# Editing an antibody Fv against a Parahaliea mediterranea cupin

The target was a cupin type-2 domain-containing protein from Parahaliea mediterranea: MCSLDEIKERLTGEPVEYLEFMRLPSLSCGLYRLGKGSNDMQSPHDDDEVYYVLEGHAMMEIGGERKSVGPGSIVFVGATESHSFFEIDEDMLLLVFFAAASPLVQDSKSRATRYDRFRREAPN

The starting Fv was: VH: QVQLQQSGAELAKPGASVNLSCKASGYTFTKYRLHWVKQRPGQGLEWIGYIFLDNGFASYNQQFKDKATLTADKSSSTAYMQLSRLTYEDSSVYYCARLLSNHPGRGISEIVWGTGTTVTVSS VL: DVLMTQIPLSLPVSLGDQASISCRSSQNLNASAGFNFFEWYLQKPGQSPKLLIYKISDRYSGVPDRFSGSGSGTDFTLKISRVEAEDLGVYYCFQSVYTPPTFGSGTKLEIK

Numbering runs sequentially along each chain, not by an antibody scheme. In the starting model, the heavy chain covered the target's D40–H45 stretch and a patch around E61 and S82, while the light chain met target E14–Y18, G37 and N39. Nothing was measured in a lab; both the structures and each edit's effect were computed predictions. Each round edited the parent sequence, meaning the best design up to that point.

## 1. Heavy-chain R106L

In CDR-H3, R106 formed a salt bridge with target D47 but sat near the like charge of target R23. Leucine ranked about the same and was not kept. It packed against target Q42 and H45, so new packing and less repulsion may have offset the lost bridge.

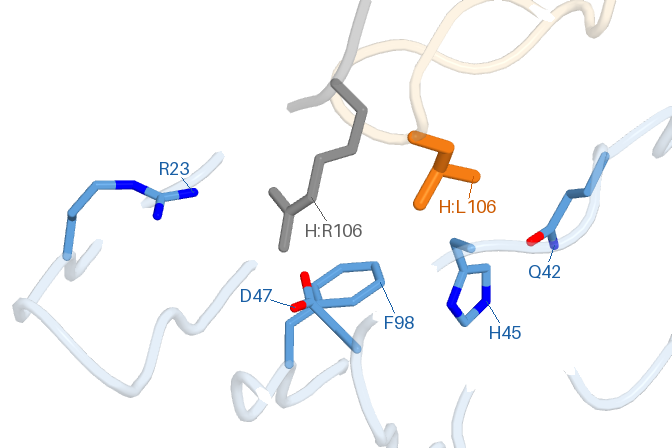
Heavy-chain R106L, with the old side chain gray, the new one orange, and target residues including R23, Q42, H45 and D47 blue. Throughout, dashed lines are the polar contacts of just the one model drawn; some don't hold up in repeat predictions, and the text doesn't count them.

## 2. Heavy-chain D54E

D54 in CDR-H2 hydrogen-bonded to target S82. Lengthening it left predicted binding essentially unchanged, and the parent sequence stood. Glutamate found no consistent partner, suggesting that this bond was dispensable.

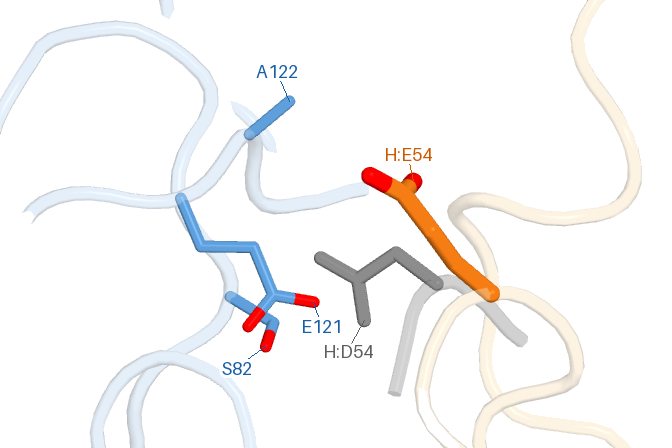
Heavy-chain D54E with target S82, E121 and A122.

## 3. Light-chain S32L

S32 in CDR-L1 paired backbones with target V16, rested against E17, and hydrogen-bonded to E14 and the Y18 backbone. Leucine underperformed in silico and was dropped. The V16 and E17 contacts survived, but the bonds to E14 and Y18 did not. A hydrophobic group probably offered little in return beside two glutamates.

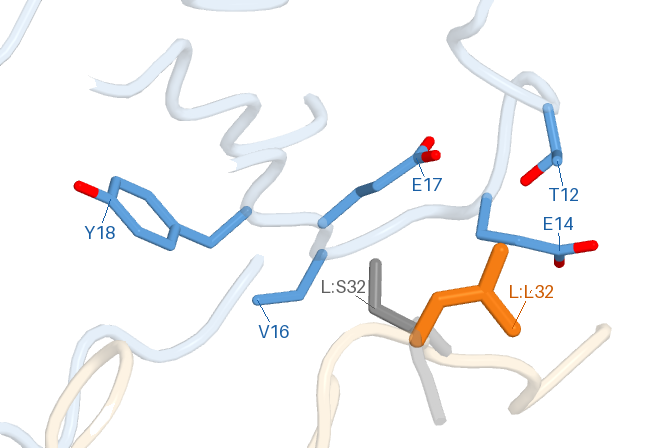
Light-chain S32L beside target E14, V16, E17 and Y18.

## 4. Light-chain S32K

The same serine, lying along target E14–Y18, next became lysine. The ranking hardly moved, so serine stayed. Lysine kept and lost the same contacts as leucine. Its charge may have compensated near target E14 and E17, although no salt bridge appeared.

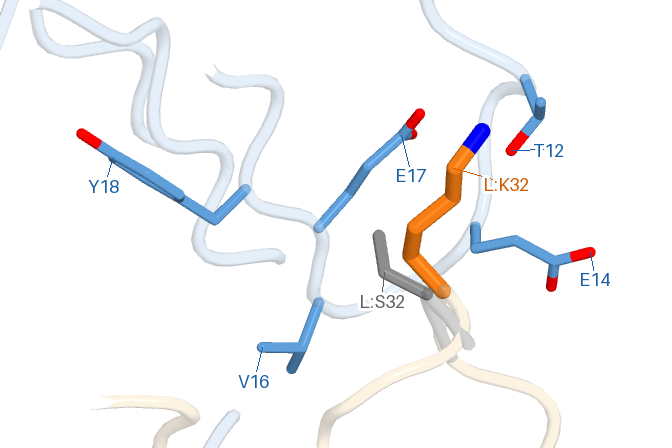
Light-chain S32K with target E14, V16, E17 and Y18.

## 5. Heavy-chain G105I

G105 in CDR-H3 only grazed target Y18 and R23. Isoleucine was neutral in silico and was not adopted. It merely brushed target E20 and R23, probably leaving its bulk too exposed to contribute.

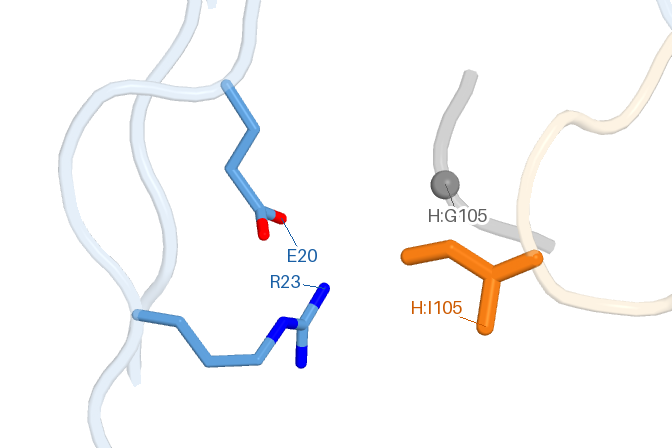
Heavy-chain G105I near target E20 and R23.

## 6. Light-chain S32R

Arginine replaced the serine that bonded to target E14, V16 and Y18. Predicted binding was comparable, and the parent sequence remained. Arginine gave up those bonds and lay against target E14 and E17, while heavy-chain N102 gained bonds to the target's N39 and M41 backbone. As with lysine, positive charge plausibly offset the loss.

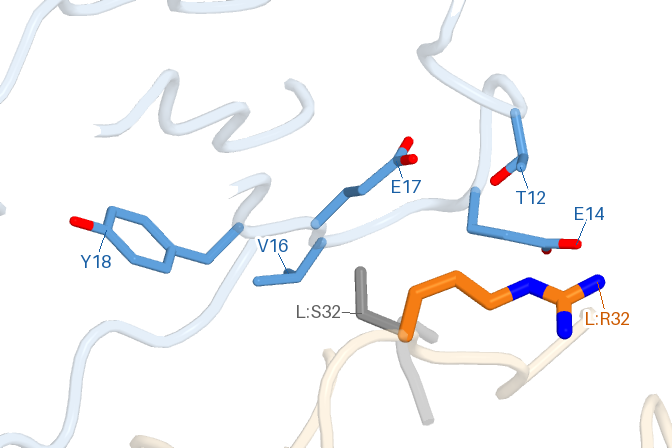
Light-chain S32R alongside target E14, V16, E17 and Y18.

## 7. Heavy-chain Y50N

Y50 in CDR-H2 made only glancing contact with target S84. Asparagine ranked level with the parent sequence and was set aside. It scarcely reached target M41, so neither side chain appeared to contribute much in this background.

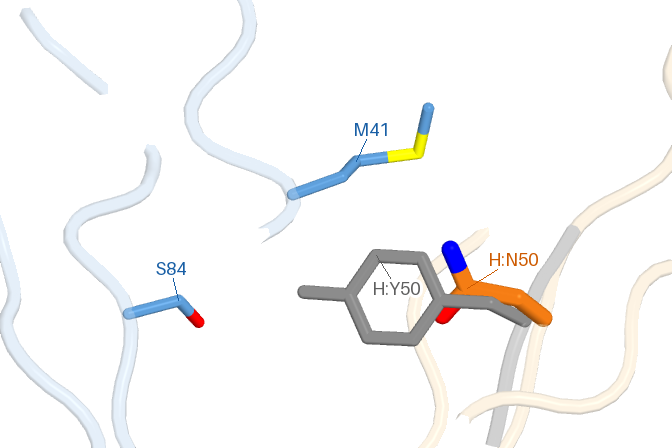
Heavy-chain Y50N with target M41 and S84.

## 8. Light-chain V97L

V97 in CDR-L3 packed against target P15 and shared a backbone hydrogen bond with N39. With leucine, the modelled interface improved, and this design became the parent sequence. The backbone bond held while the packing shifted to target V16. The extra carbon likely gave better reach to that hydrophobic side chain.

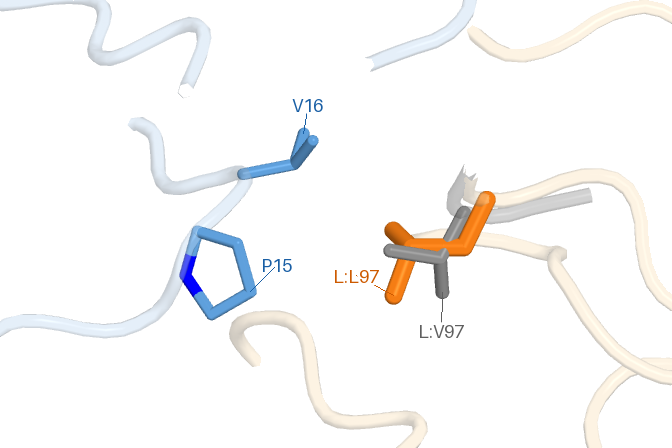
Light-chain V97L beside target P15 and V16.

## 9. Heavy-chain N55I

In the new parent sequence, N55 of CDR-H2 hydrogen-bonded to target E61 and S82 and lay over G63 and G64. Predicted binding was weaker with isoleucine, which was discarded. It touched target E61 and G63 but made neither bond, and heavy-chain F52 lost its E61 contact. This spot seemed to favor a compact polar group.

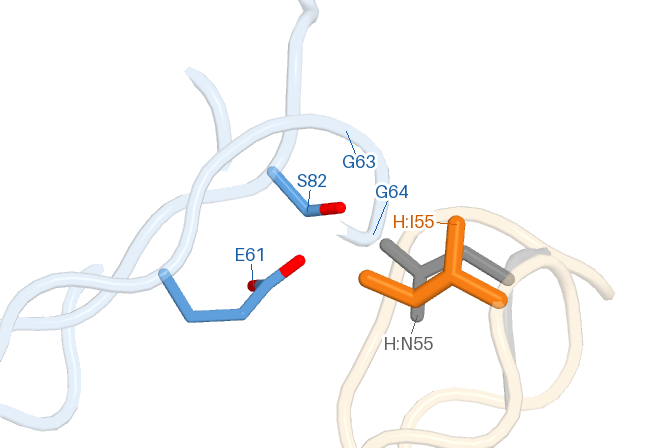
Heavy-chain N55I among target E61, G63, G64 and S82.

## 10. Light-chain T99I

T99 in CDR-L3 was linked backbone to backbone with target G37. Isoleucine was expected neither to help nor to hurt, and threonine stayed. The bond persisted and packing against target N39 was added, suggesting that the main chain did the useful work here.

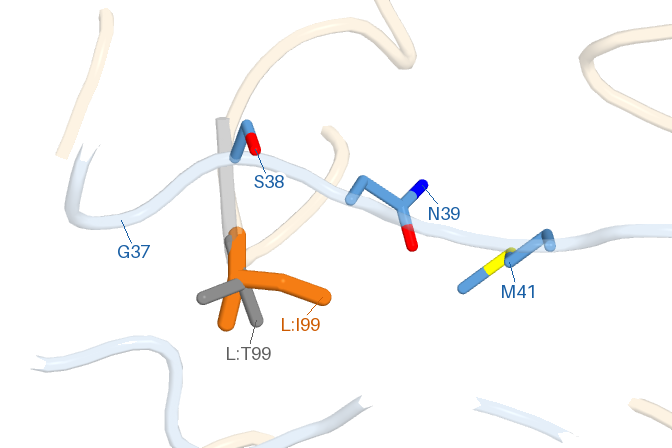
Light-chain T99I with target G37, S38, N39 and M41.

## 11. Heavy-chain S101Q

S101 in CDR-H3 sat against target S43 and hydrogen-bonded to it. Glutamine ranked worse and was rejected. It packed against target Q42 and S43 without that bond, although heavy-chain N102 gained a backbone bond to S43. The longer side chain may have fitted poorly so close to the target loop.

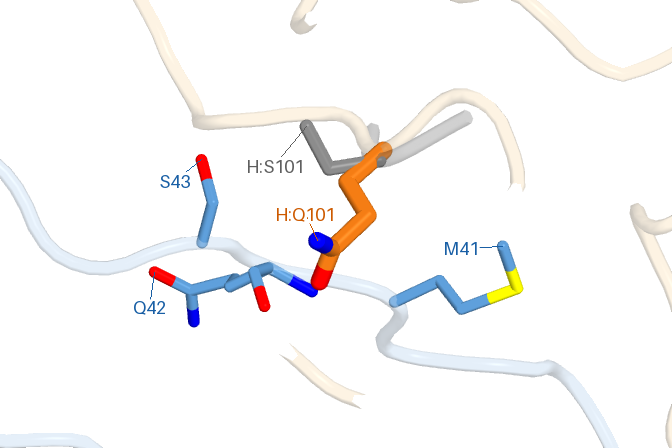
Heavy-chain S101Q beside target M41, Q42 and S43.

## 12. Light-chain Y98H

Y98 in CDR-L3 skimmed target P15 and K36–N39. The modelled interface deteriorated with histidine, so tyrosine remained. Histidine lightly touched only target G37–N39. Such marginal contacts did not explain the decline.

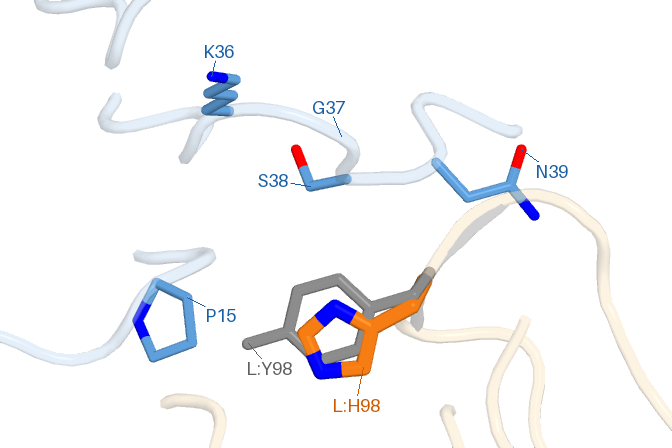
Light-chain Y98H with target P15 and K36–N39.

## 13. Heavy-chain F52W

F52 in CDR-H2 lay against target E61, S82 and S84. Tryptophan gave stronger predicted binding and joined light-chain V97L in the parent sequence. It packed against target P44, E61 and S82 and hydrogen-bonded to E61, a bond that heavy-chain N55 gave up. Heavy-chain W47 and Y50 also settled against target M41. The broader ring and its NH donor probably suited this partly polar surface, though the surrounding adjustments may have contributed.

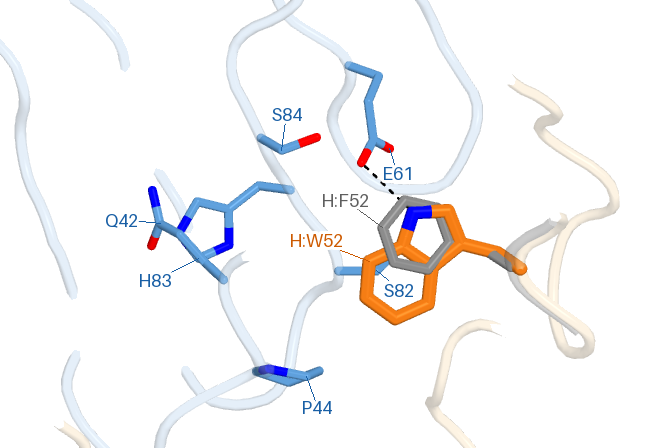
Heavy-chain F52W among target P44, E61, S82 and S84.

## 14. Light-chain Y98F

This edit removed the hydroxyl from Y98, still loosely facing target P15 and K36–N39. It made no appreciable difference in silico and was not carried forward. Phenylalanine packed against target P15, as did light-chain L97. Taken with histidine, this hinted that a hydrophobic ring mattered more than the hydroxyl.

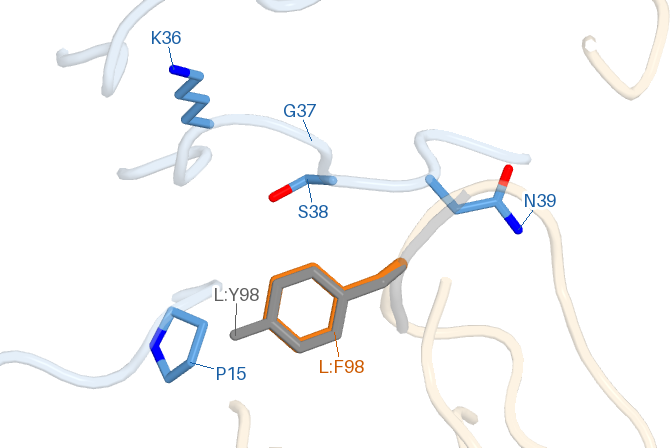
Light-chain Y98F near target P15 and K36–N39.

## 15. Heavy-chain G107M

G107 in CDR-H3 just reached target P44. Methionine ranked similarly, leaving the parent sequence in place. It made only faint contact with target S43, P44 and D46, apparently finding no pocket to fill.

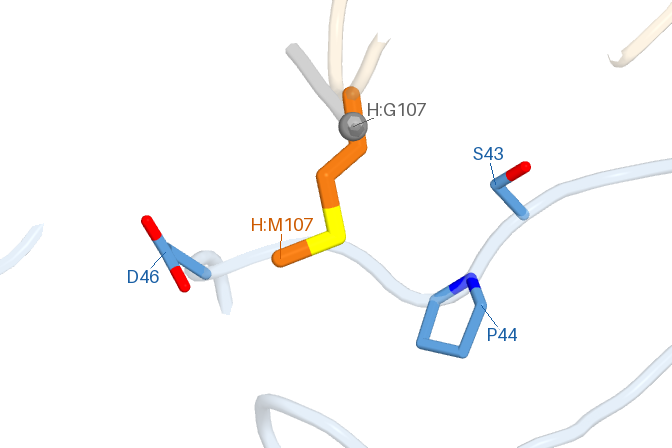
Heavy-chain G107M with target S43, P44 and D46.

## 16. Heavy-chain N55Y

N55 now covered target G63 and G64 and hydrogen-bonded to S82. Tyrosine was expected to hurt binding and was not kept. It retained the glycine contacts but bonded to target E81 instead, while heavy-chain W52 lost target P44 and heavy-chain Y50 lost target M41. Both tyrosine and isoleucine gave up the S82 bond, a plausible shared cause, and the large ring may also have disturbed its neighbors.

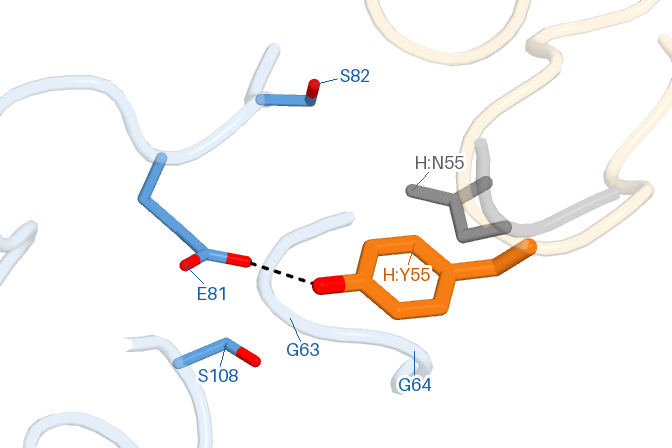
Heavy-chain N55Y beside target G63, G64, E81 and S82.

## The best design and what the target wants

The best design combined light-chain V97L with heavy-chain F52W and ranked far better than the start in silico: VH: QVQLQQSGAELAKPGASVNLSCKASGYTFTKYRLHWVKQRPGQGLEWIGYIWLDNGFASYNQQFKDKATLTADKSSSTAYMQLSRLTYEDSSVYYCARLLSNHPGRGISEIVWGTGTTVTVSS VL: DVLMTQIPLSLPVSLGDQASISCRSSQNLNASAGFNFFEWYLQKPGQSPKLLIYKISDRYSGVPDRFSGSGSGTDFTLKISRVEAEDLGVYYCFQSLYTPPTFGSGTKLEIK

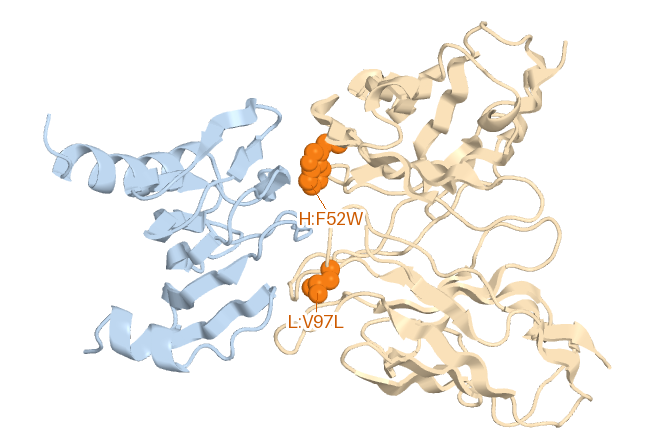
The whole final complex, with the target pale blue, the binder pale orange, and the side chains from light-chain V97L and heavy-chain F52W as orange spheres.

In the final model, heavy-chain R33, H35, W47, Y50 and N102 surrounded target M41, heavy-chain H103 bonded to target Y32 and D40, and heavy-chain F57 covered target E61, R66 and F86. Light-chain F35 lay on target V16, Y18 and Y32. Of these binder positions only Y50 was edited, before it packed against M41, so their importance was inferred from contacts.

The predictions favored modest enlargement where packing already existed: leucine at light-chain 97 to reach target V16, and tryptophan at heavy-chain 52 to span target P44 and E61. They preferred small polar side chains at heavy-chain 55 and 101, serine or a positive residue at light-chain 32, and tyrosine or phenylalanine at light-chain 98.

They disfavored replacing those small polar residues with larger uncharged ones, or putting histidine at light-chain 98. Adding bulk at the peripheral heavy-chain glycines 105 and 107 brought no predicted gain.